# Fitting an antibody to the strands and loops of a Rieske protein

The surface covered by this antibody was a patchwork of short strands and loops, with acidic side chains running through its middle and exposed hydrophobic ones alongside. It belongs to the target, a Rieske domain-containing protein from Flavobacteriaceae, and the binder was an Fv made of heavy and light variable domains. Every structure and outcome here was computed, and none was measured.

Target sequence: MKKLIFFFSLLGILTACSNDDNVNQNPNLLDVNVNYFVDMNLPQFNALNFPSNPVYIGNQGNGGIYVMNTGPNQFVAWDAADPNHPFTNECPTMELDGIQVTCACEGNTYELFTGNFMESENELQYTLWAYRVTVNGNNTLQITN

Starting design: VH: EVQLVQSGPELKKPGASVKVSCKASGYTSTTYAINWVRQAPGQGLEWMGWILTGTGRTTYADDFKGRFVFSLDTSVSTAYLQISSLKAEDTAVYYCERSQNYGNWGQGTLVTVSS VL: DIQVTQSPSSLSASVGDRVTITCITSTDVFILLNWYQQKPGKVPKLLISGIPGLRPGVPSRFSGSGSGTDFTLTISSLQPEDVATYYCLQNYSRPKTFGQGTKVEIK

Numbering runs sequentially along each chain and follows no antibody scheme. Binder residues are labelled heavy or light, and all other residues belong to the target. Each mutant was built on, and compared with, the working design, meaning the best one up to that point.

At the start, the heavy chain lay over the target's Glu95, Asp97 and the stretch from Thr102 to Glu106. The light chain covered Ile99, Phe113, Met118 and the loop from Phe50 to Asn53.

## 1. Light L32K

Light L32K was predicted to yield a much looser binder. Light Leu32, in CDR-L1, had rested against the target's Ile99, Glu111 and Met118, whereas the lysine mutant could not be placed reliably on the target. Lysine might seem a natural partner for Glu111, but the other neighbors were hydrophobic, and burying a charge among them probably cost too much.

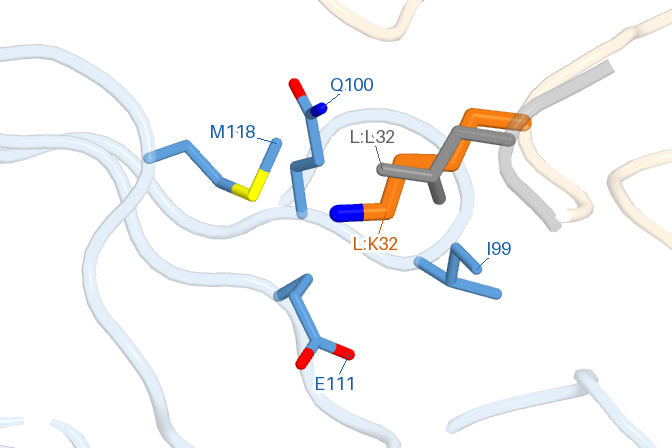
Light L32K beside the target's Ile99, Gln100, Glu111 and Met118, with the old side chain in gray, the new one in orange and target residues in blue. Dashes in these pictures mark polar contacts in a single prediction; some don't hold up in repeat predictions, and the text doesn't count them.

## 2. Heavy L52V

Heavy L52V against the working design gave a large predicted advantage to the working design. Heavy Leu52, in CDR-H2, had lain against Glu95 and Ala104, and with valine no convincing arrangement of the complex emerged. Valine is also hydrophobic, but it is shorter and branches closer to the backbone, so it may not have filled the same space.

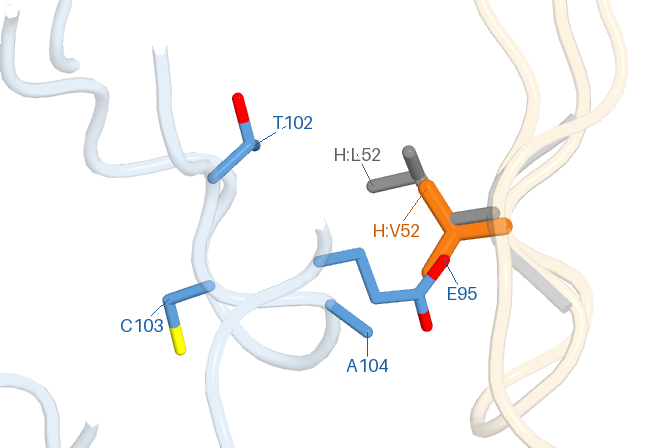
Heavy L52V, overlaid on the earlier design's pose, near the target's Glu95, Thr102, Cys103 and Ala104.

## 3. Heavy T30I/L52V

The heavy T30I/L52V mutant showed sharply reduced binding in the prediction. Heavy Thr30, in CDR-H1, had touched Tyr56, but the mutant's position was too uncertain to assign new contacts. Since valine alone had already done comparable damage, this showed only that isoleucine did not rescue it.

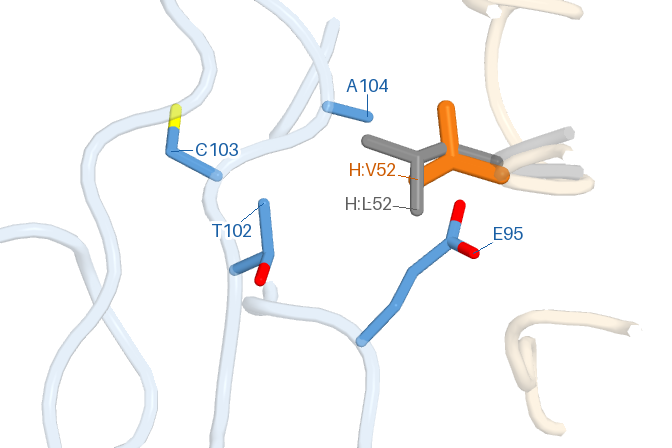
Heavy L52V in the double mutant, with the target's Glu95, Thr102, Cys103 and Ala104.

## 4. Heavy T31N and light R94K

The predicted outcome of heavy T31N with light R94K was an improvement. Heavy Thr31 had leaned on Glu95. Asparagine instead touched Tyr56 and Thr93, and its backbone formed a hydrogen bond with the backbone of Leu96. In CDR-L3, light Lys94 kept the backbone hydrogen bond to Glu119 but gave up arginine's bond to Thr109.

Closer pairing with the target's strand was a plausible benefit, although neither change was tested alone. Both were carried into the working design.

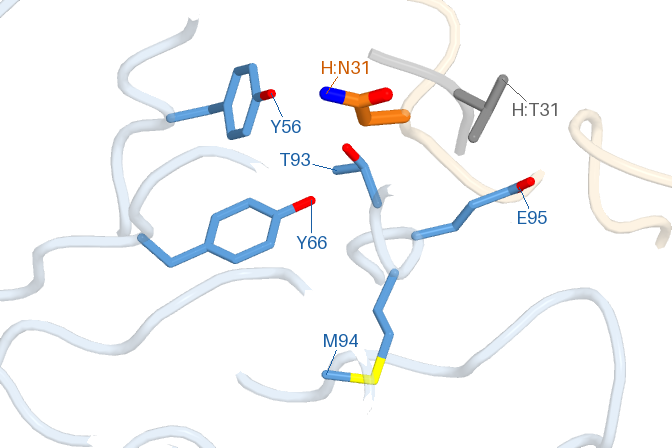
Heavy T31N among the target's Tyr56, Tyr66, Thr93, Met94 and Glu95.

## 5. Light N91T

For light N91T, the computed result was a gain in binding. In the working design, light Asn91 of CDR-L3 had hydrogen-bonded to Asp97 and, through its backbone, to Gln100. Threonine let go of Asp97, kept the backbone bond and added a side-chain bond to Gln100.

Elsewhere, heavy Ser99 paired backbones with Gly98, light Leu32 met Glu111 and light Ser93 met Glu119, while heavy Arg57 lost its salt bridge to Glu121. The compact hydroxyl side chain may have let the whole interface settle more snugly. Light Thr91 joined the working design.

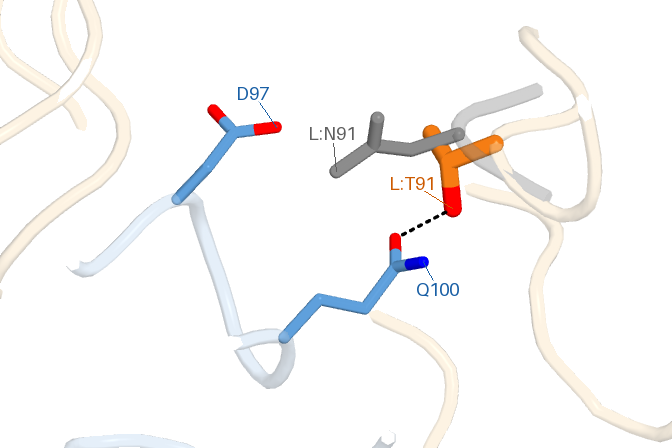
Light N91T next to the target's Asp97 and Gln100.

## 6. Heavy N31S and light T91K

For heavy N31S with light T91K, the model expected binding to fall steeply. Heavy Asn31 had contacted Glu95 and Leu96, and light Thr91 had bonded to Gln100. The mutant had no dependable docking position. A long, charged lysine may have crowded the spot that threonine fitted, but the two changes could not be separated here.

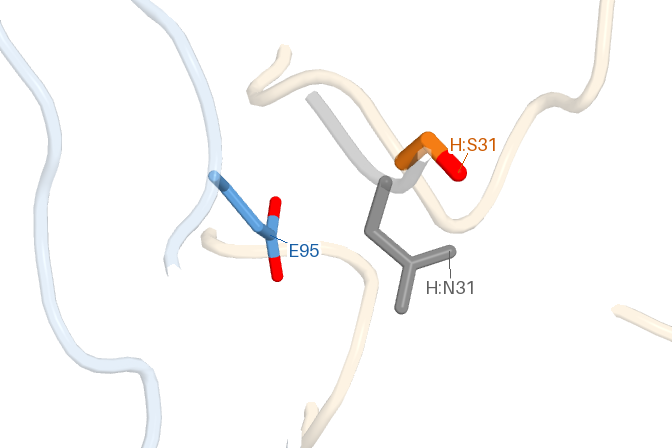
Heavy N31S beside the target's Glu95.

## 7. Heavy T30F/G54N

Heavy T30F/G54N yielded a looser binder in the prediction. Heavy Thr30 had touched Tyr56 and hydrogen-bonded to Tyr66, while phenylalanine, which has no hydroxyl, found no lasting partner. In CDR-H2, heavy Asn54 kept glycine's backbone bond to Glu95, added bonds to Glu95 and the Thr93 backbone, and touched Pro92.

Those extra contacts were not enough. Losing the threonine could have outweighed them, or the loop may have needed glycine's flexibility.

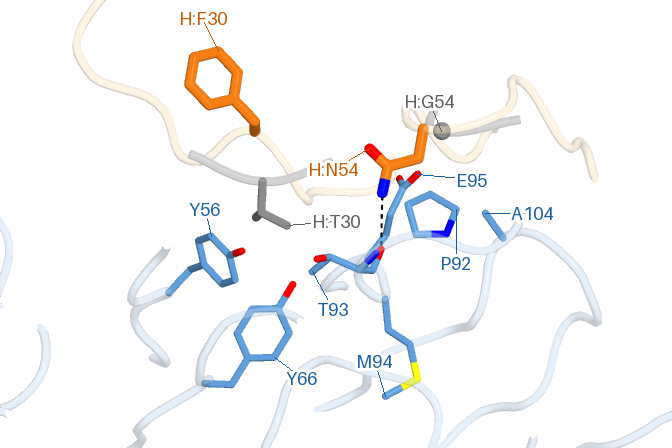
Heavy T30F and G54N, with target residues including Tyr56, Tyr66, Pro92, Thr93 and Glu95.

## 8. Heavy S29L/Y32H

With heavy S29L/Y32H, the predicted advantage went to the working design. Within CDR-H1, heavy Ser29 had only grazed Tyr56, and leucine made no consistent contact. Heavy Tyr32 had brushed Glu95 and Leu96, whereas histidine settled against Leu96. Heavy Ala33 also gained a backbone bond to Glu95. These contacts did not explain the loss.

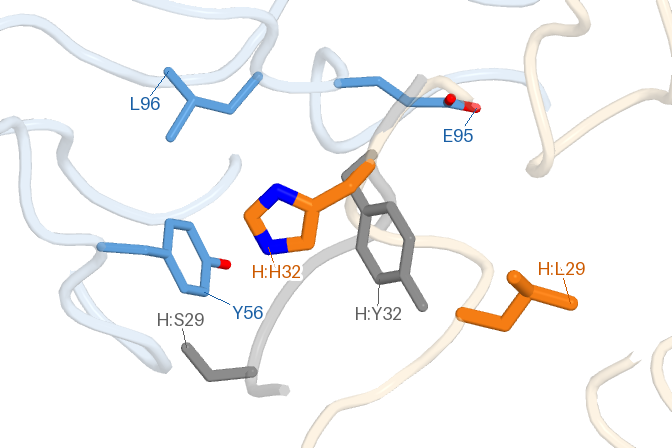
Heavy S29L and Y32H near the target's Tyr56, Glu95 and Leu96.

## 9. Light I51V

The light I51V mutant showed essentially unchanged predicted binding. Light Ile51, in CDR-L2, had nestled among Ser52, Met68, Thr70, Ile99 and Phe113. Valine only skimmed Ser52 and Phe113, and the backbone bond between heavy Ser99 and Gly98 disappeared. Despite its many neighbors, isoleucine's extra carbon apparently contributed little. With no gain from valine, the working design kept isoleucine.

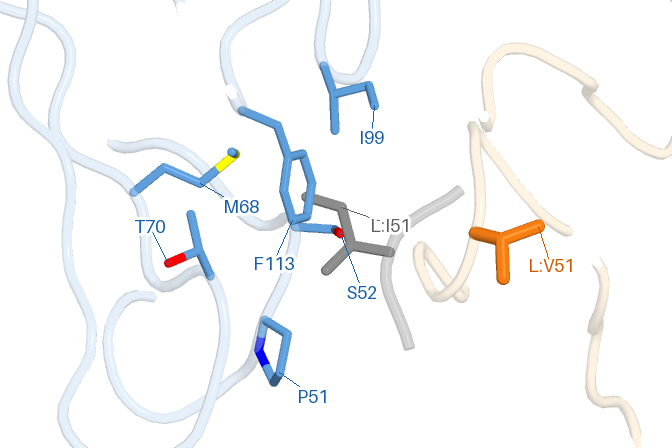
Light I51V amid the target's Pro51, Ser52, Met68, Thr70, Ile99 and Phe113.

## 10. Heavy L52F and light S49A

The modelled outcome of heavy L52F with light S49A was a large loss. Heavy Leu52 had fitted against Glu95, Thr102 and Ala104, but phenylalanine retained only Glu95. Nearby, heavy Thr53 lost a hydrogen bond to Glu95, and heavy Arg57 came away from Cys105 and Glu106. In the framework, light Ser49 had made faint contact with Ser52 and Ile99, which alanine did not sustain.

The losses clustered in CDR-H2, suggesting that the bulky ring displaced this loop, although the light-chain change could have contributed. Alongside the valine result, this pointed to a site suited to leucine's shape.

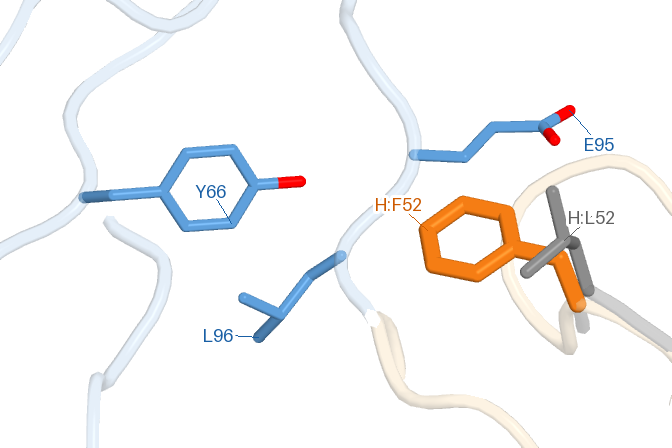
Heavy L52F, with the earlier binder overlaid on the new pose, near the target's Tyr66, Glu95 and Leu96.

## 11. Heavy S29H and light T91P

For heavy S29H with light T91P, the computed result was a loss in binding. Histidine did not keep heavy Ser29's slight contact with Tyr56. Light Pro91 still touched Gln100 but made neither of threonine's hydrogen bonds. Light Ile51 also left Phe113, and light Ser93 left Glu119. Proline has no hydroxyl and constrains the backbone, so it may have reshaped CDR-L3, though its effect was not isolated.

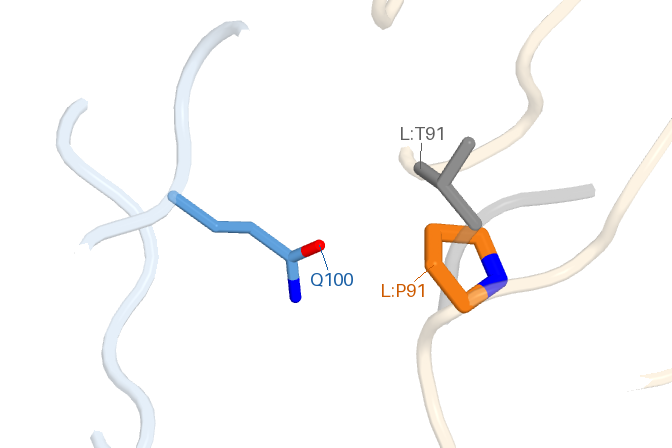
Light T91P against the target's Gln100.

## 12. Heavy W50N

For heavy W50N, the model expected binding to hold. Heavy Trp50, in CDR-H2, had covered Asp97 and Thr102, while asparagine hardly reached Asp97. Heavy Arg57 gained contact with Ala104, but heavy Thr53 and light Thr91 lost their side-chain bonds to Glu95 and Gln100.

The large ring therefore seemed dispensable, perhaps because a polar replacement suited the nearby aspartate. The tie also suggested that light Thr91's side-chain bond was not essential. Tryptophan stayed in the working design.

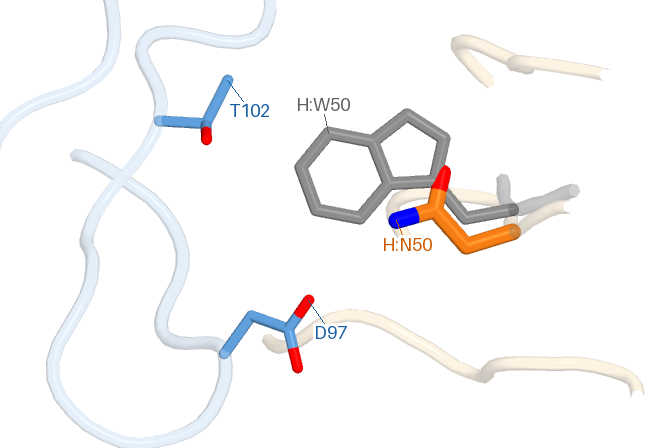
Heavy W50N facing the target's Asp97 and Thr102.

## 13. Heavy S29Y/N35E

Heavy S29Y/N35E was predicted to yield a far looser binder. Tyrosine found no stable contact where heavy Ser29 had grazed Tyr56. Heavy Asn35, in CDR-H1, had hydrogen-bonded to Asp97, and glutamate replaced that bond with a negative charge close to the aspartate.

Heavy Ala33 exchanged its backbone pairing with Leu96 for a bond to Glu95, and heavy Glu97, already near the target's Asp97, was no longer close to it. Charge repulsion was the likeliest explanation for the loss, though the tyrosine may have shared the blame.

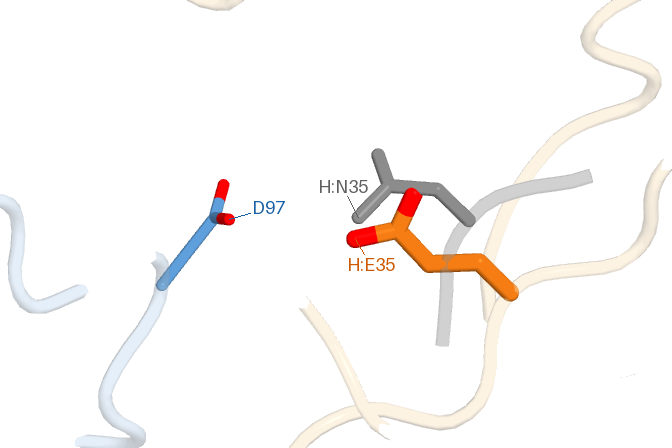
Heavy N35E beside the target's Asp97.

## 14. Heavy T53R and light R55Q

Heavy T53R with light R55Q held the predicted advantage over the working design. In CDR-H2, heavy Arg53 kept the backbone bond to Glu95 but lost threonine's side-chain bond. In CDR-L2, light Arg55 had by now only loose contact with Pro51, Ser52 and Asn53, whereas glutamine hydrogen-bonded to Asn53.

An amide is a good partner for another amide, and positive charge may have suited the acidic region around Glu95, although no salt bridge appeared there. Neither change could be credited alone, and both were carried forward.

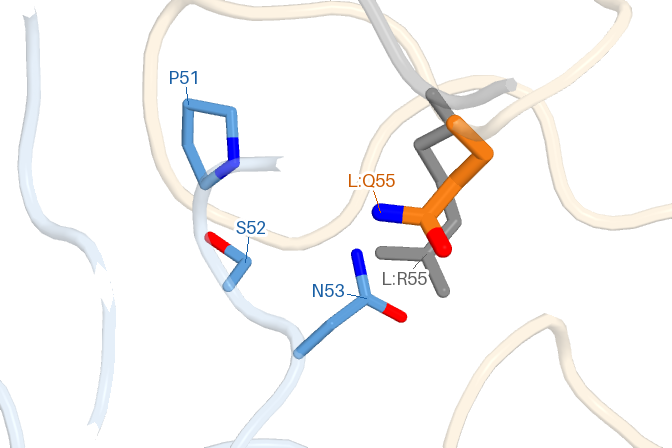
Light R55Q alongside the target's Pro51, Ser52 and Asn53.

## 15. Light L54I/S93F

The light L54I/S93F mutant showed reduced binding in the model. Light Leu54, in CDR-L2, had just reached Phe50, and isoleucine lost that contact. In CDR-L3, light Phe93 pressed against Glu119, which serine had only brushed. A hydrophobic ring can be a poor neighbor for a carboxylate, but either change could have caused the decline.

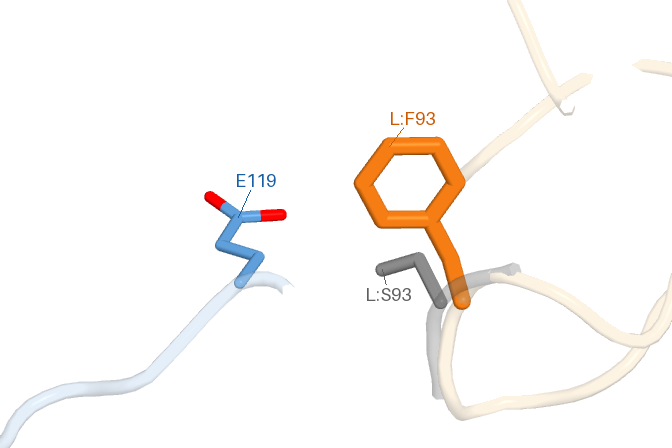
Light S93F next to the target's Glu119.

## 16. Heavy N31S/N101D

The predicted outcome of heavy N31S/N101D was a loss. Heavy Ser31 still touched Glu95 but lacked asparagine's backbone pairing with Leu96. In CDR-H3, heavy Asn101 had rested on Asn53, while aspartate made no persistent contact. Heavy Ser99 also lost its bond to Gly98.

Weaker backbone pairing and added negative charge were both plausible causes. Because this serine-bearing mutant still docked, light Lys91 looked the likelier source of the severe loss in mutant 6.

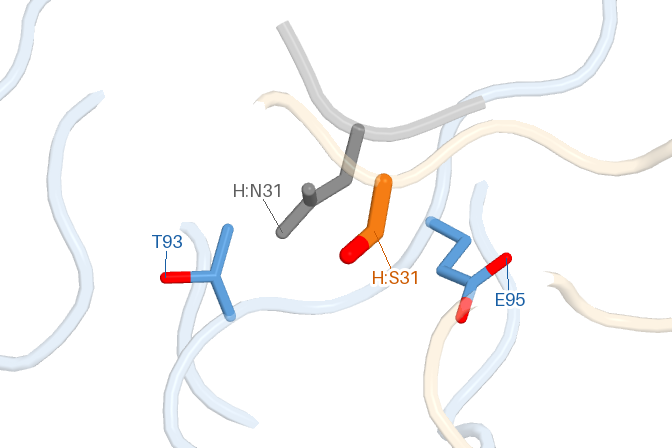
Heavy N31S near the target's Thr93 and Glu95.

## The final design

The best design overall was mutant 14, which carried heavy T31N/T53R and light R55Q/N91T/R94K. It was predicted to bind far better than the starting design, and its interface was modelled with confidence.

Final design: VH: EVQLVQSGPELKKPGASVKVSCKASGYTSTNYAINWVRQAPGQGLEWMGWILRGTGRTTYADDFKGRFVFSLDTSVSTAYLQISSLKAEDTAVYYCERSQNYGNWGQGTLVTVSS VL: DIQVTQSPSSLSASVGDRVTITCITSTDVFILLNWYQQKPGKVPKLLISGIPGLQPGVPSRFSGSGSGTDFTLTISSLQPEDVATYYCLQTYSKPKTFGQGTKVEIK

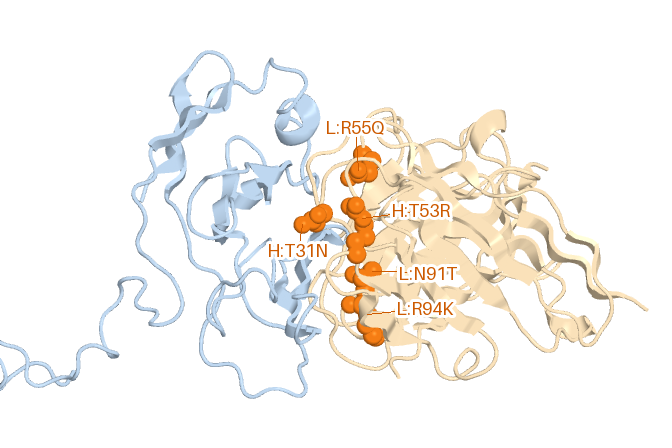
The whole final complex, with the target in pale blue, the binder in pale orange and side chains that differ from the start as orange spheres.

## What this target wants from a binder

The predictions favored a binder that followed the target from Glu95 to Gln100 with backbone hydrogen bonds. Heavy Arg53 and Gly54 met Glu95, heavy Asn31 and Ala33 paired with Leu96, heavy Ser99 with Gly98, and light Thr91 with Gln100. Around Asp97, the favored arrangement offered a neutral donor in heavy Asn35 and a positive charge in light Lys96.

Two leucines appeared to carry the hydrophobic fit: heavy Leu52 against Glu95, Thr102 and Ala104, and light Leu32 against Ile99 and Met118. The models also favored a small polar side chain at light 91 and, as paired changes, asparagine at heavy 31 with lysine at light 94, and arginine at heavy 53 with glutamine at light 55. Heavy 50 and light 51 each tolerated a smaller residue.

The predictions argued most directly against lysine at light 32 and valine at heavy 52. With less certainty, because these changes came in pairs, they disfavored an aromatic ring at heavy 52, more negative charge beside Asp97, lysine or proline at light 91, and bulkier side chains at heavy 29 and 30.